# A nanobody interface on ribosomal protein bL21

The surface covered by this nanobody lay on bL21, a protein of the bacterial large ribosomal subunit. It consisted mainly of β-strands, which offered hydrophobic side chains and exposed backbone groups, bordered by more polar loops.

Target sequence: MTDKEKVKDAYAVVLTGGKQYMVKENDTVEVELLGAEAGEKIELDSVLALSDGKNLQVGNPVIKDAKVSCTVVDNIKGKKVINFKKKRRKGYKRKMGHRQNLTVLQVNSIK

Starting nanobody sequence: ELQLVESGGGLVQAGGSLTVSCAASGRGVSVVDMAWSRQAPGKERELVAGILYGGRTNYADTVKGRFTISRDNAKNTLYLQMNSLKPEDTAMYYCAAVAPSTRNENLAHMYWGQGTQVTVSG

Co-folded model of the target and the binder:
């Protein structure tokens, strides 16, 4: 096994903003807004699963001592979704065109 | 949604063997990483064994050499063969799976079964 294959297979599942994300080292991911500034370094510590390409760990619900180090790249507004057919259904009286506020993270390391 | 149902638990004498199973159903899941964890009375849940999509496995030190994790992908079923059982293996055994979202590859979900009880006497 080469180091490249280990890095390709490695991931963490993190819980942030009420959603679970599969992240890999050196990924850029868009998550629910975190209230952090661009350039800020943060750690995500709600790690539900962790794989280094050889070993799988799962938490209950969180793996103790697991962390994902990230750098905040930007805070953006998500894509506006307009659904004209859904506006006509009785159960969708609210406009579905809300933009989700997102934080763009650069994943630096998974420990 | 993916559902995990464990079965095959029961009462077994120390030194004995038992196989527990975890059937995956619901959404089609052909490629996932899966694991067995266990929770003994009064203790936190701990990882027992994991199996990656490619077939690579790992084990907790307390079960190495005695337990074997395996998977039948055609049946969407995960197995744990437990040999040389000890009273300290008594626990509720839980199946877990990591399933990426089919709509957004950055989203994933951890799924857990409801567990099957293994009791080792003697």
């Amino acid at each position: 096994m080469t180091d490249k294959e280990k890095v390709k297979d490695a991931y963490a599942v993190v819980l942030t903003g009420g959603k679970q994300y599969m992240v890999k080292e050196n990924d850029t991911v868009e998550v629910e807004l975190l209230g952090a500034e661009a350039g800020e370094k943060i750690e995500l510590d709600s790690v539900l699963a962790l794989s280094d390409g050889k070993n799988l760990q799962v938490g209950n619900p969180v793996i103790k001592d697991a962390k994902v180090s990230c750098t905040v790249v930007d805070n953006i507004k998500g894509k506006k979704v307009i659904n004209f057919k859904k506006k006509r259904r009785k159960g969708y009286k609210r406009k579905m065109g809300h933009r989700q506020n997102l934080t763009v993270l650069q994943v630096n390391s998974i420990k | 949604e993916l559902q995990l149902v464990e079965s095959g638990g029961g009462l077994v004498q120390a030194g004995g063997s038992l196989t527990v199973s975890c059937a995956a159903s619901g959404r089609g899941v052909s490629v996932v990483d899966m694991a067995w964890s266990r929770q003994a009375p009064g203790k936190e849940r701990e990882l027992v064994a994991g199996i990656l999509y490619g077939g690579r496995t790992n084990y907790a030190d307390t079960v190495k050499g005695r337990f074997t994790i395996s998977r039948d992908n055609a049946k969407n079923t995960l197995y744990l063969q437990m040999n040389s059982l000890k009273p300290e293996d008594t626990a509720m055994y839980y199946c877990a799976a990591v399933a990426p979202s089919t709509r957004n590859e950055n989203l994933a979900h951890m799924y857990w079964g409801q567990g099957t009880q293994v009791t080792v006497s003697g």

Residues are numbered sequentially along each chain, not by an antibody scheme. Initially, the binder's CDR3 formed backbone hydrogen bonds with target Gln20 and Met22, while Asp33 in CDR1 hydrogen-bonded to target Tyr11. CDR2 covered target Gly53 to Leu56, and the framework reached target Val58 and Asn60.

All structures and outcomes described here were computed predictions, untested by experiment. Each mutant was built on the running best and compared with it.

## CDR2 and the CDR3 backbone pairing

R56Q and N106A were evaluated together, and the mutant was predicted to bind about as strongly as the starting design, which remained the running best. In CDR2, Gln56 rested against target Lys54 as arginine had. In CDR3, Ala106 kept the backbone hydrogen bond to target Met22, an interaction that does not involve the side chain.

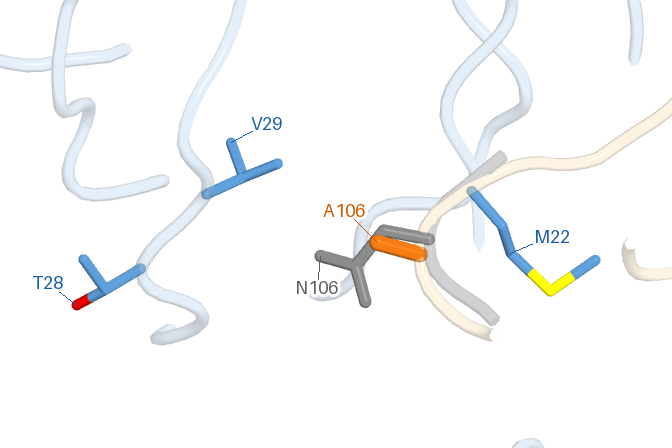
N106A is shown near target Met22, Thr28 and Val29, with the old side chain gray, the new one orange and target residues blue. The close-ups each come from a single predicted structure, whose polar contacts are dashed; the text follows the consensus of the predictions, so the two can differ.

The T57Q/N58L mutant was expected to bind more weakly than the running best. Binder Asn58 had touched target Asn55 and hydrogen-bonded to the backbone of target Leu56; leucine lay against target Lys54 to Leu56 without that bond. Binder position 57 lost a marginal contact with target Lys54. A hydrophobic side chain may have suited this polar loop poorly, although neither mutation was tested alone.

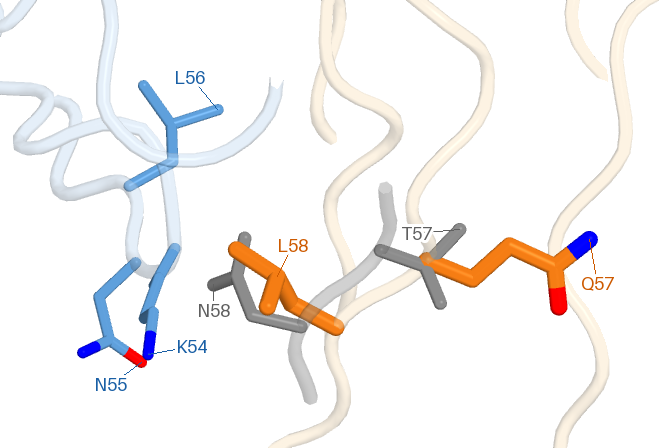
N58L and T57Q are shown with target Lys54, Asn55 and Leu56.

The predicted affinity of N58L/N106W came out far behind the running best. Binder Trp106 kept its backbone bond and added contacts with target Val29 and Glu30, but neither Leu58 nor Asp33 of the binder now touched target Leu56. New framework contacts suggested that the nanobody had shifted, perhaps to accommodate the large indole ring.

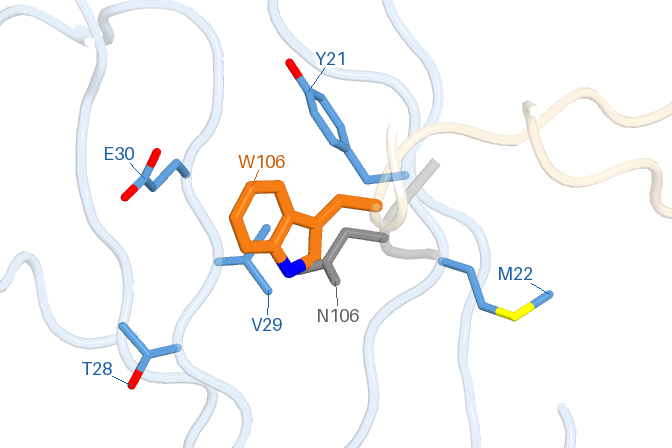
N106W is shown with target Tyr21, Met22, Thr28, Val29 and Glu30.

## CDR1 and the hydrophobic face of the strands

When D33Y and N58V were evaluated, modelled binding was far weaker than for the running best. The original binder residues had hydrogen-bonded to target Tyr11 and the backbone of target Leu56, respectively. The mutant could not be placed reliably on the target, so crowding by the new tyrosine remained only one possible cause.

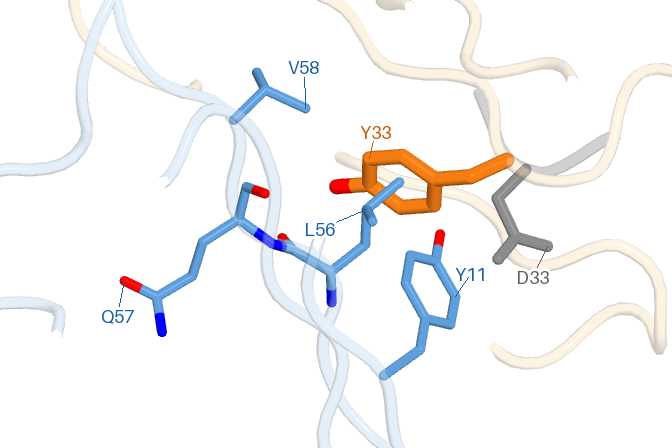
D33Y is laid onto the earlier design's pose, beside target Tyr11, Leu56, Gln57 and Val58.

The I51K/M110N mutant was expected to show far weaker binding than the running best. Ile51 in CDR2 had only grazed target Leu56, whereas Met110 in CDR3 had lain against target Leu48 and Val58. No dependable arrangement of the complex emerged. Asparagine may have been too polar for that patch, or lysine may have disturbed the nanobody's own packing.

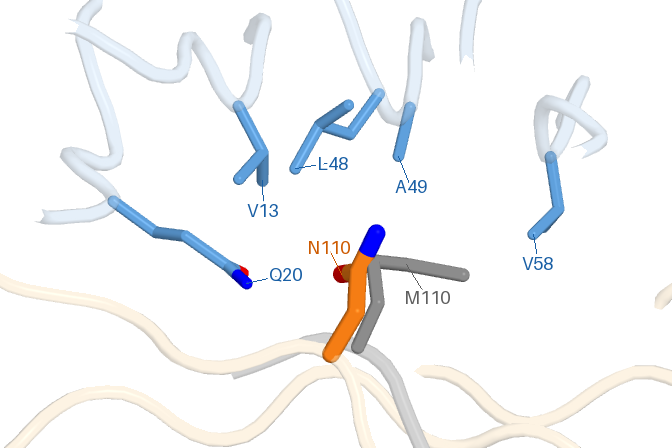
M110N is shown with target Val13, Gln20, Leu48, Ala49 and Val58.

The computed affinity of H109N came out even with the running best, and the mutation was not retained. Histidine and asparagine at this CDR3 position both merely brushed target Gln20, consistent with a minor role in this design.

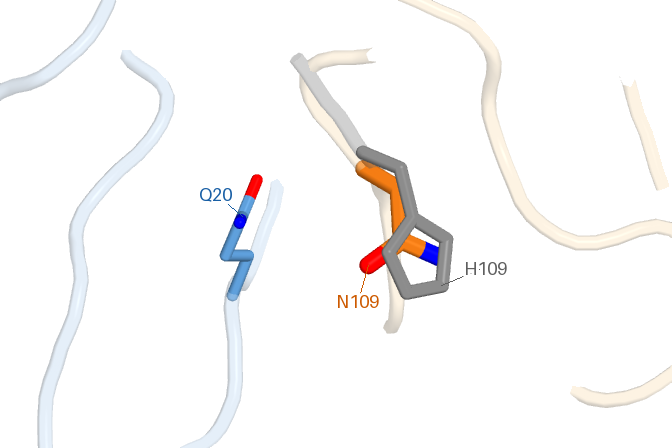
H109N is shown beside target Gln20.

Evaluated alone, M110V was predicted to strengthen binding, and this mutant became the running best. Binder Val110 kept the backbone hydrogen bond to target Gln20 but sat against target Val13, whereas methionine had reached target Leu48 and Val58. Neighbouring binder His109 gained packing and a hydrogen bond with target Gln20. Valine is compact and favors extended backbones, so it plausibly seated this part of CDR3 more closely.

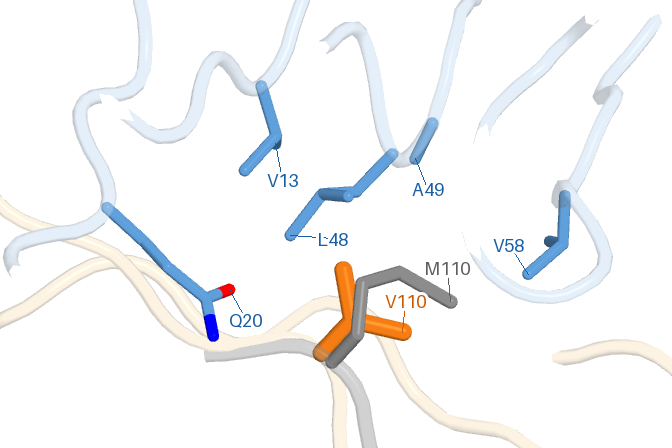
M110V is shown with target Val13, Gln20, Leu48, Ala49 and Val58.

The A35Y/L52H mutant was expected to bind more weakly than the new running best. In CDR1, Tyr35 replaced alanine's marginal contacts with a hydrogen bond to target Tyr11 and packing along target Leu56 to Val58. In CDR2, however, His52 only skimmed the loop that leucine had covered, and CDR3 lost contacts with target Val13 and Val29. The added bulk may have displaced other parts of the interface.

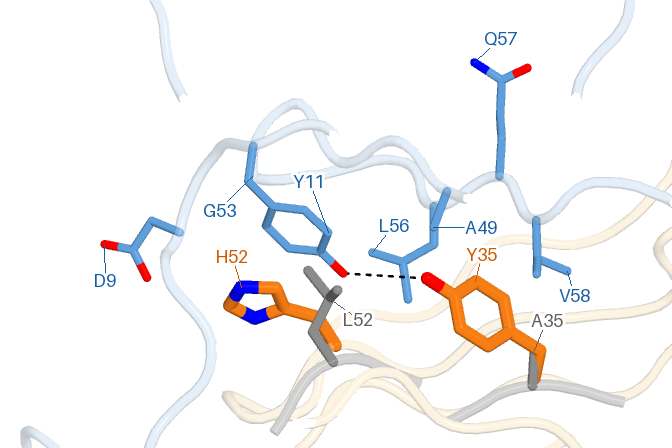
L52H and A35Y are shown with target residues including Tyr11, Gly53, Leu56 and Val58.

## CDR3 around target Met22

Set against the running best, the predicted affinity of Y53M/A108L fell far behind. Binder Tyr53 had scarcely reached target Lys8, and methionine made no stable contact. Binder Ala108 had fitted against target Val13 and Met22 while pairing with the backbone of target Gln20. Leucine kept only the Met22 contact, and the backbone bond from binder Asn106 also disappeared, suggesting that the larger side chain pried the strands apart.

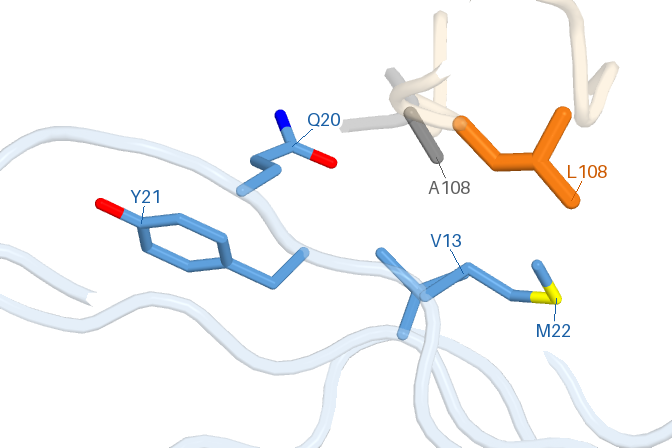
A108L is shown with target Val13, Gln20, Tyr21 and Met22.

Evaluation of N58I/A108K predicted far weaker binding than for the running best. The mutations replaced the binder's polar contact near target Asn55 and its small side chain against target Val13 and Met22. The resulting complex was too uncertain to interpret, though a long, charged lysine would plausibly fit that hydrophobic space poorly.

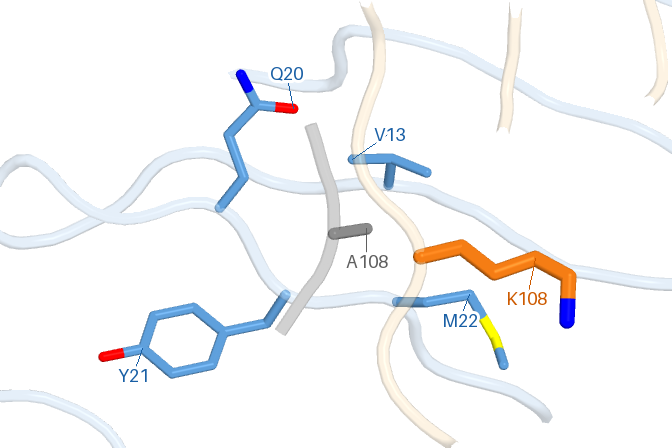
A108K is shown with target Val13, Gln20, Tyr21 and Met22.

The G54E/N106Q mutant was expected to bind more strongly than the running best, and both mutations were carried forward. Position 54 in CDR2 made no lasting target contact before or after. Binder Gln106 preserved the interactions with target Met22 and Val29 and added a hydrogen bond to the backbone of target Thr28. Glutamine's extra methylene probably supplied the reach, although its contribution was not separated from that of G54E.

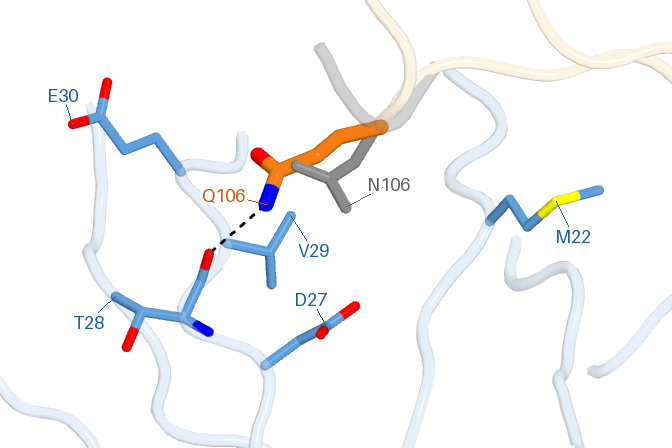
N106Q is shown with target Met22 and Asp27 to Glu30.

The modelled affinity of T57A/P100V came out ahead, making this mutant the running best. Binder Ala57 gave up a faint contact with target Lys54, Val100 lay against target Met22 as proline had, and binder Leu107 lost contact with target Lys19. These contacts did not explain the gain.

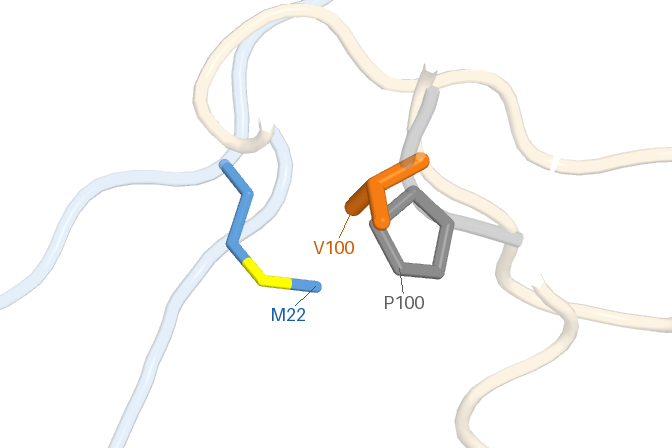
P100V is shown beside target Met22.

## Polar contacts across the three CDRs

N58D was evaluated alone and predicted to bind about as strongly as the running best, which was left unchanged. Binder Asp58 still touched target Asn55 but lost the hydrogen bond to the backbone of target Leu56. That bond therefore seemed dispensable, and small size and polarity may have mattered more here.

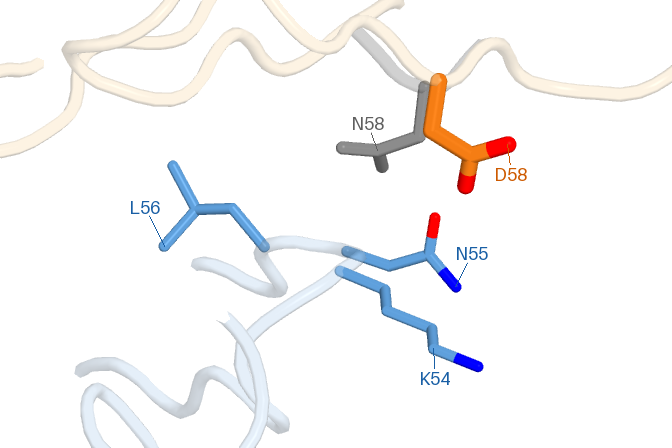
N58D is shown with target Lys54, Asn55 and Leu56.

The D33I/I51L mutant was expected to bind far more weakly than the running best. Binder Ile33 still touched target Tyr11 and Leu56, without aspartate's hydrogen bond, and binder Leu51 made no persistent contact. CDR2 rearranged, with Leu52 and Arg56 losing their packing against target Lys54. Branching at position 33 or altered internal packing at position 51 could have been responsible.

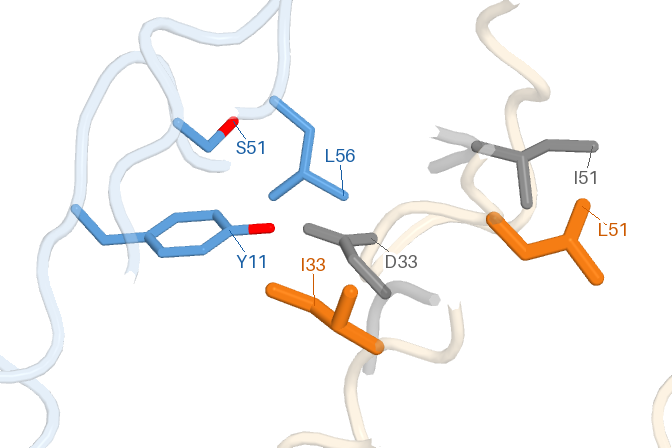
D33I and I51L are shown with target Tyr11, Ser51 and Leu56.

The computed affinity of Q106K/A108V came out behind the running best. Binder Lys106 exchanged contacts with target Thr28 and Val29 for a salt bridge to target Asp27. Binder Val108 kept its packing but, like leucine earlier, lost the backbone bond to target Gln20, again suggesting little room beyond a methyl group.

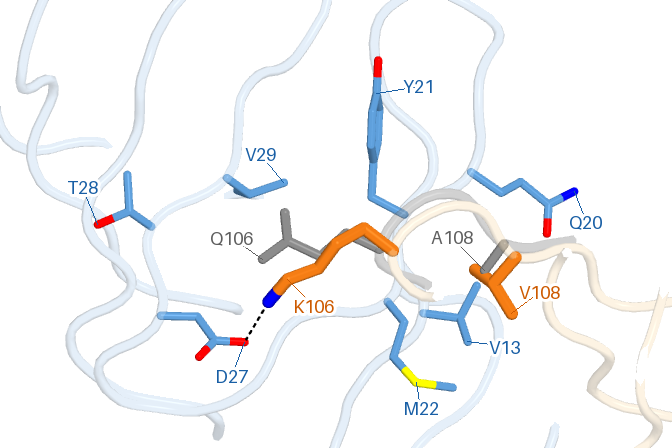
Q106K and A108V are shown with target Val13, Gln20 to Met22 and Asp27 to Val29.

On evaluation, D33A/E54R was predicted to bind on par with the running best and was not adopted. Binder position 54 went from grazing target Gly53 to having no stable contact. Binder Ala33 still touched target Leu56, but both it and binder Val98 lost contact with target Tyr11. Unless E54R compensated, avoiding bulk at position 33 apparently mattered more than keeping the hydrogen bond.

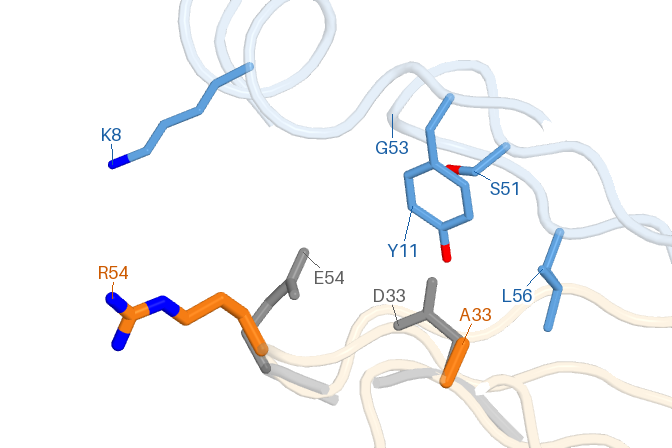
D33A and E54R are shown with target Lys8, Tyr11, Ser51, Gly53 and Leu56.

## The interface as a whole

The best design overall carried G54E, T57A, P100V, N106Q and M110V. Its interface was modelled with confidence, and its predicted binding was far stronger than that of the starting nanobody.

Final sequence: ELQLVESGGGLVQAGGSLTVSCAASGRGVSVVDMAWSRQAPGKERELVAGILYEGRANYADTVKGRFTISRDNAKNTLYLQMNSLKPEDTAMYYCAAVAVSTRNEQLAHVYWGQGTQVTVSG

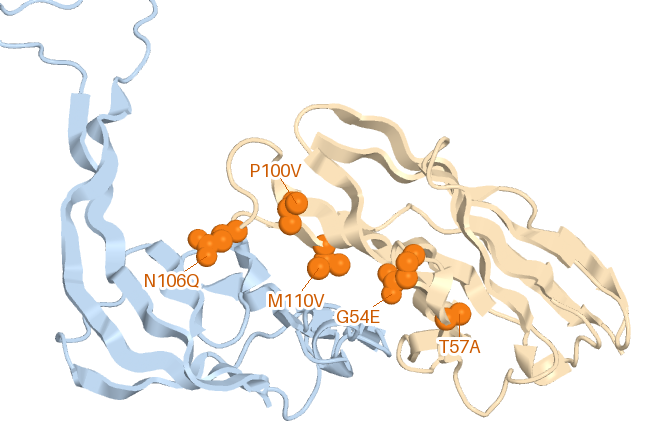
The whole final complex is shown with the target pale blue, the binder pale orange and side chains that differ from the start as orange spheres.

The predictions favored a CDR3 lying closely along target Gln20 to Met22, held by backbone hydrogen bonds from binder positions 106, 108 and 110. The preferred residues were glutamine at 106, reaching target Thr28; alanine at 108, leaving room for the backbones to pair; and a compact, hydrophobic valine at 110, against target Val13 and Leu48. Valine at binder position 100 covered target Met22. Only M110V showed its benefit in isolation.

Elsewhere in the binder, the predictions favored small residues at 33 and 35, the original isoleucine and leucine at 51 and 52, and asparagine or aspartate at 58. They argued against bulk at 33, 35 or 108, tryptophan at 106, a hydrophobic residue at 58 and a polar one at 110, although each of these cautions rested on paired mutations.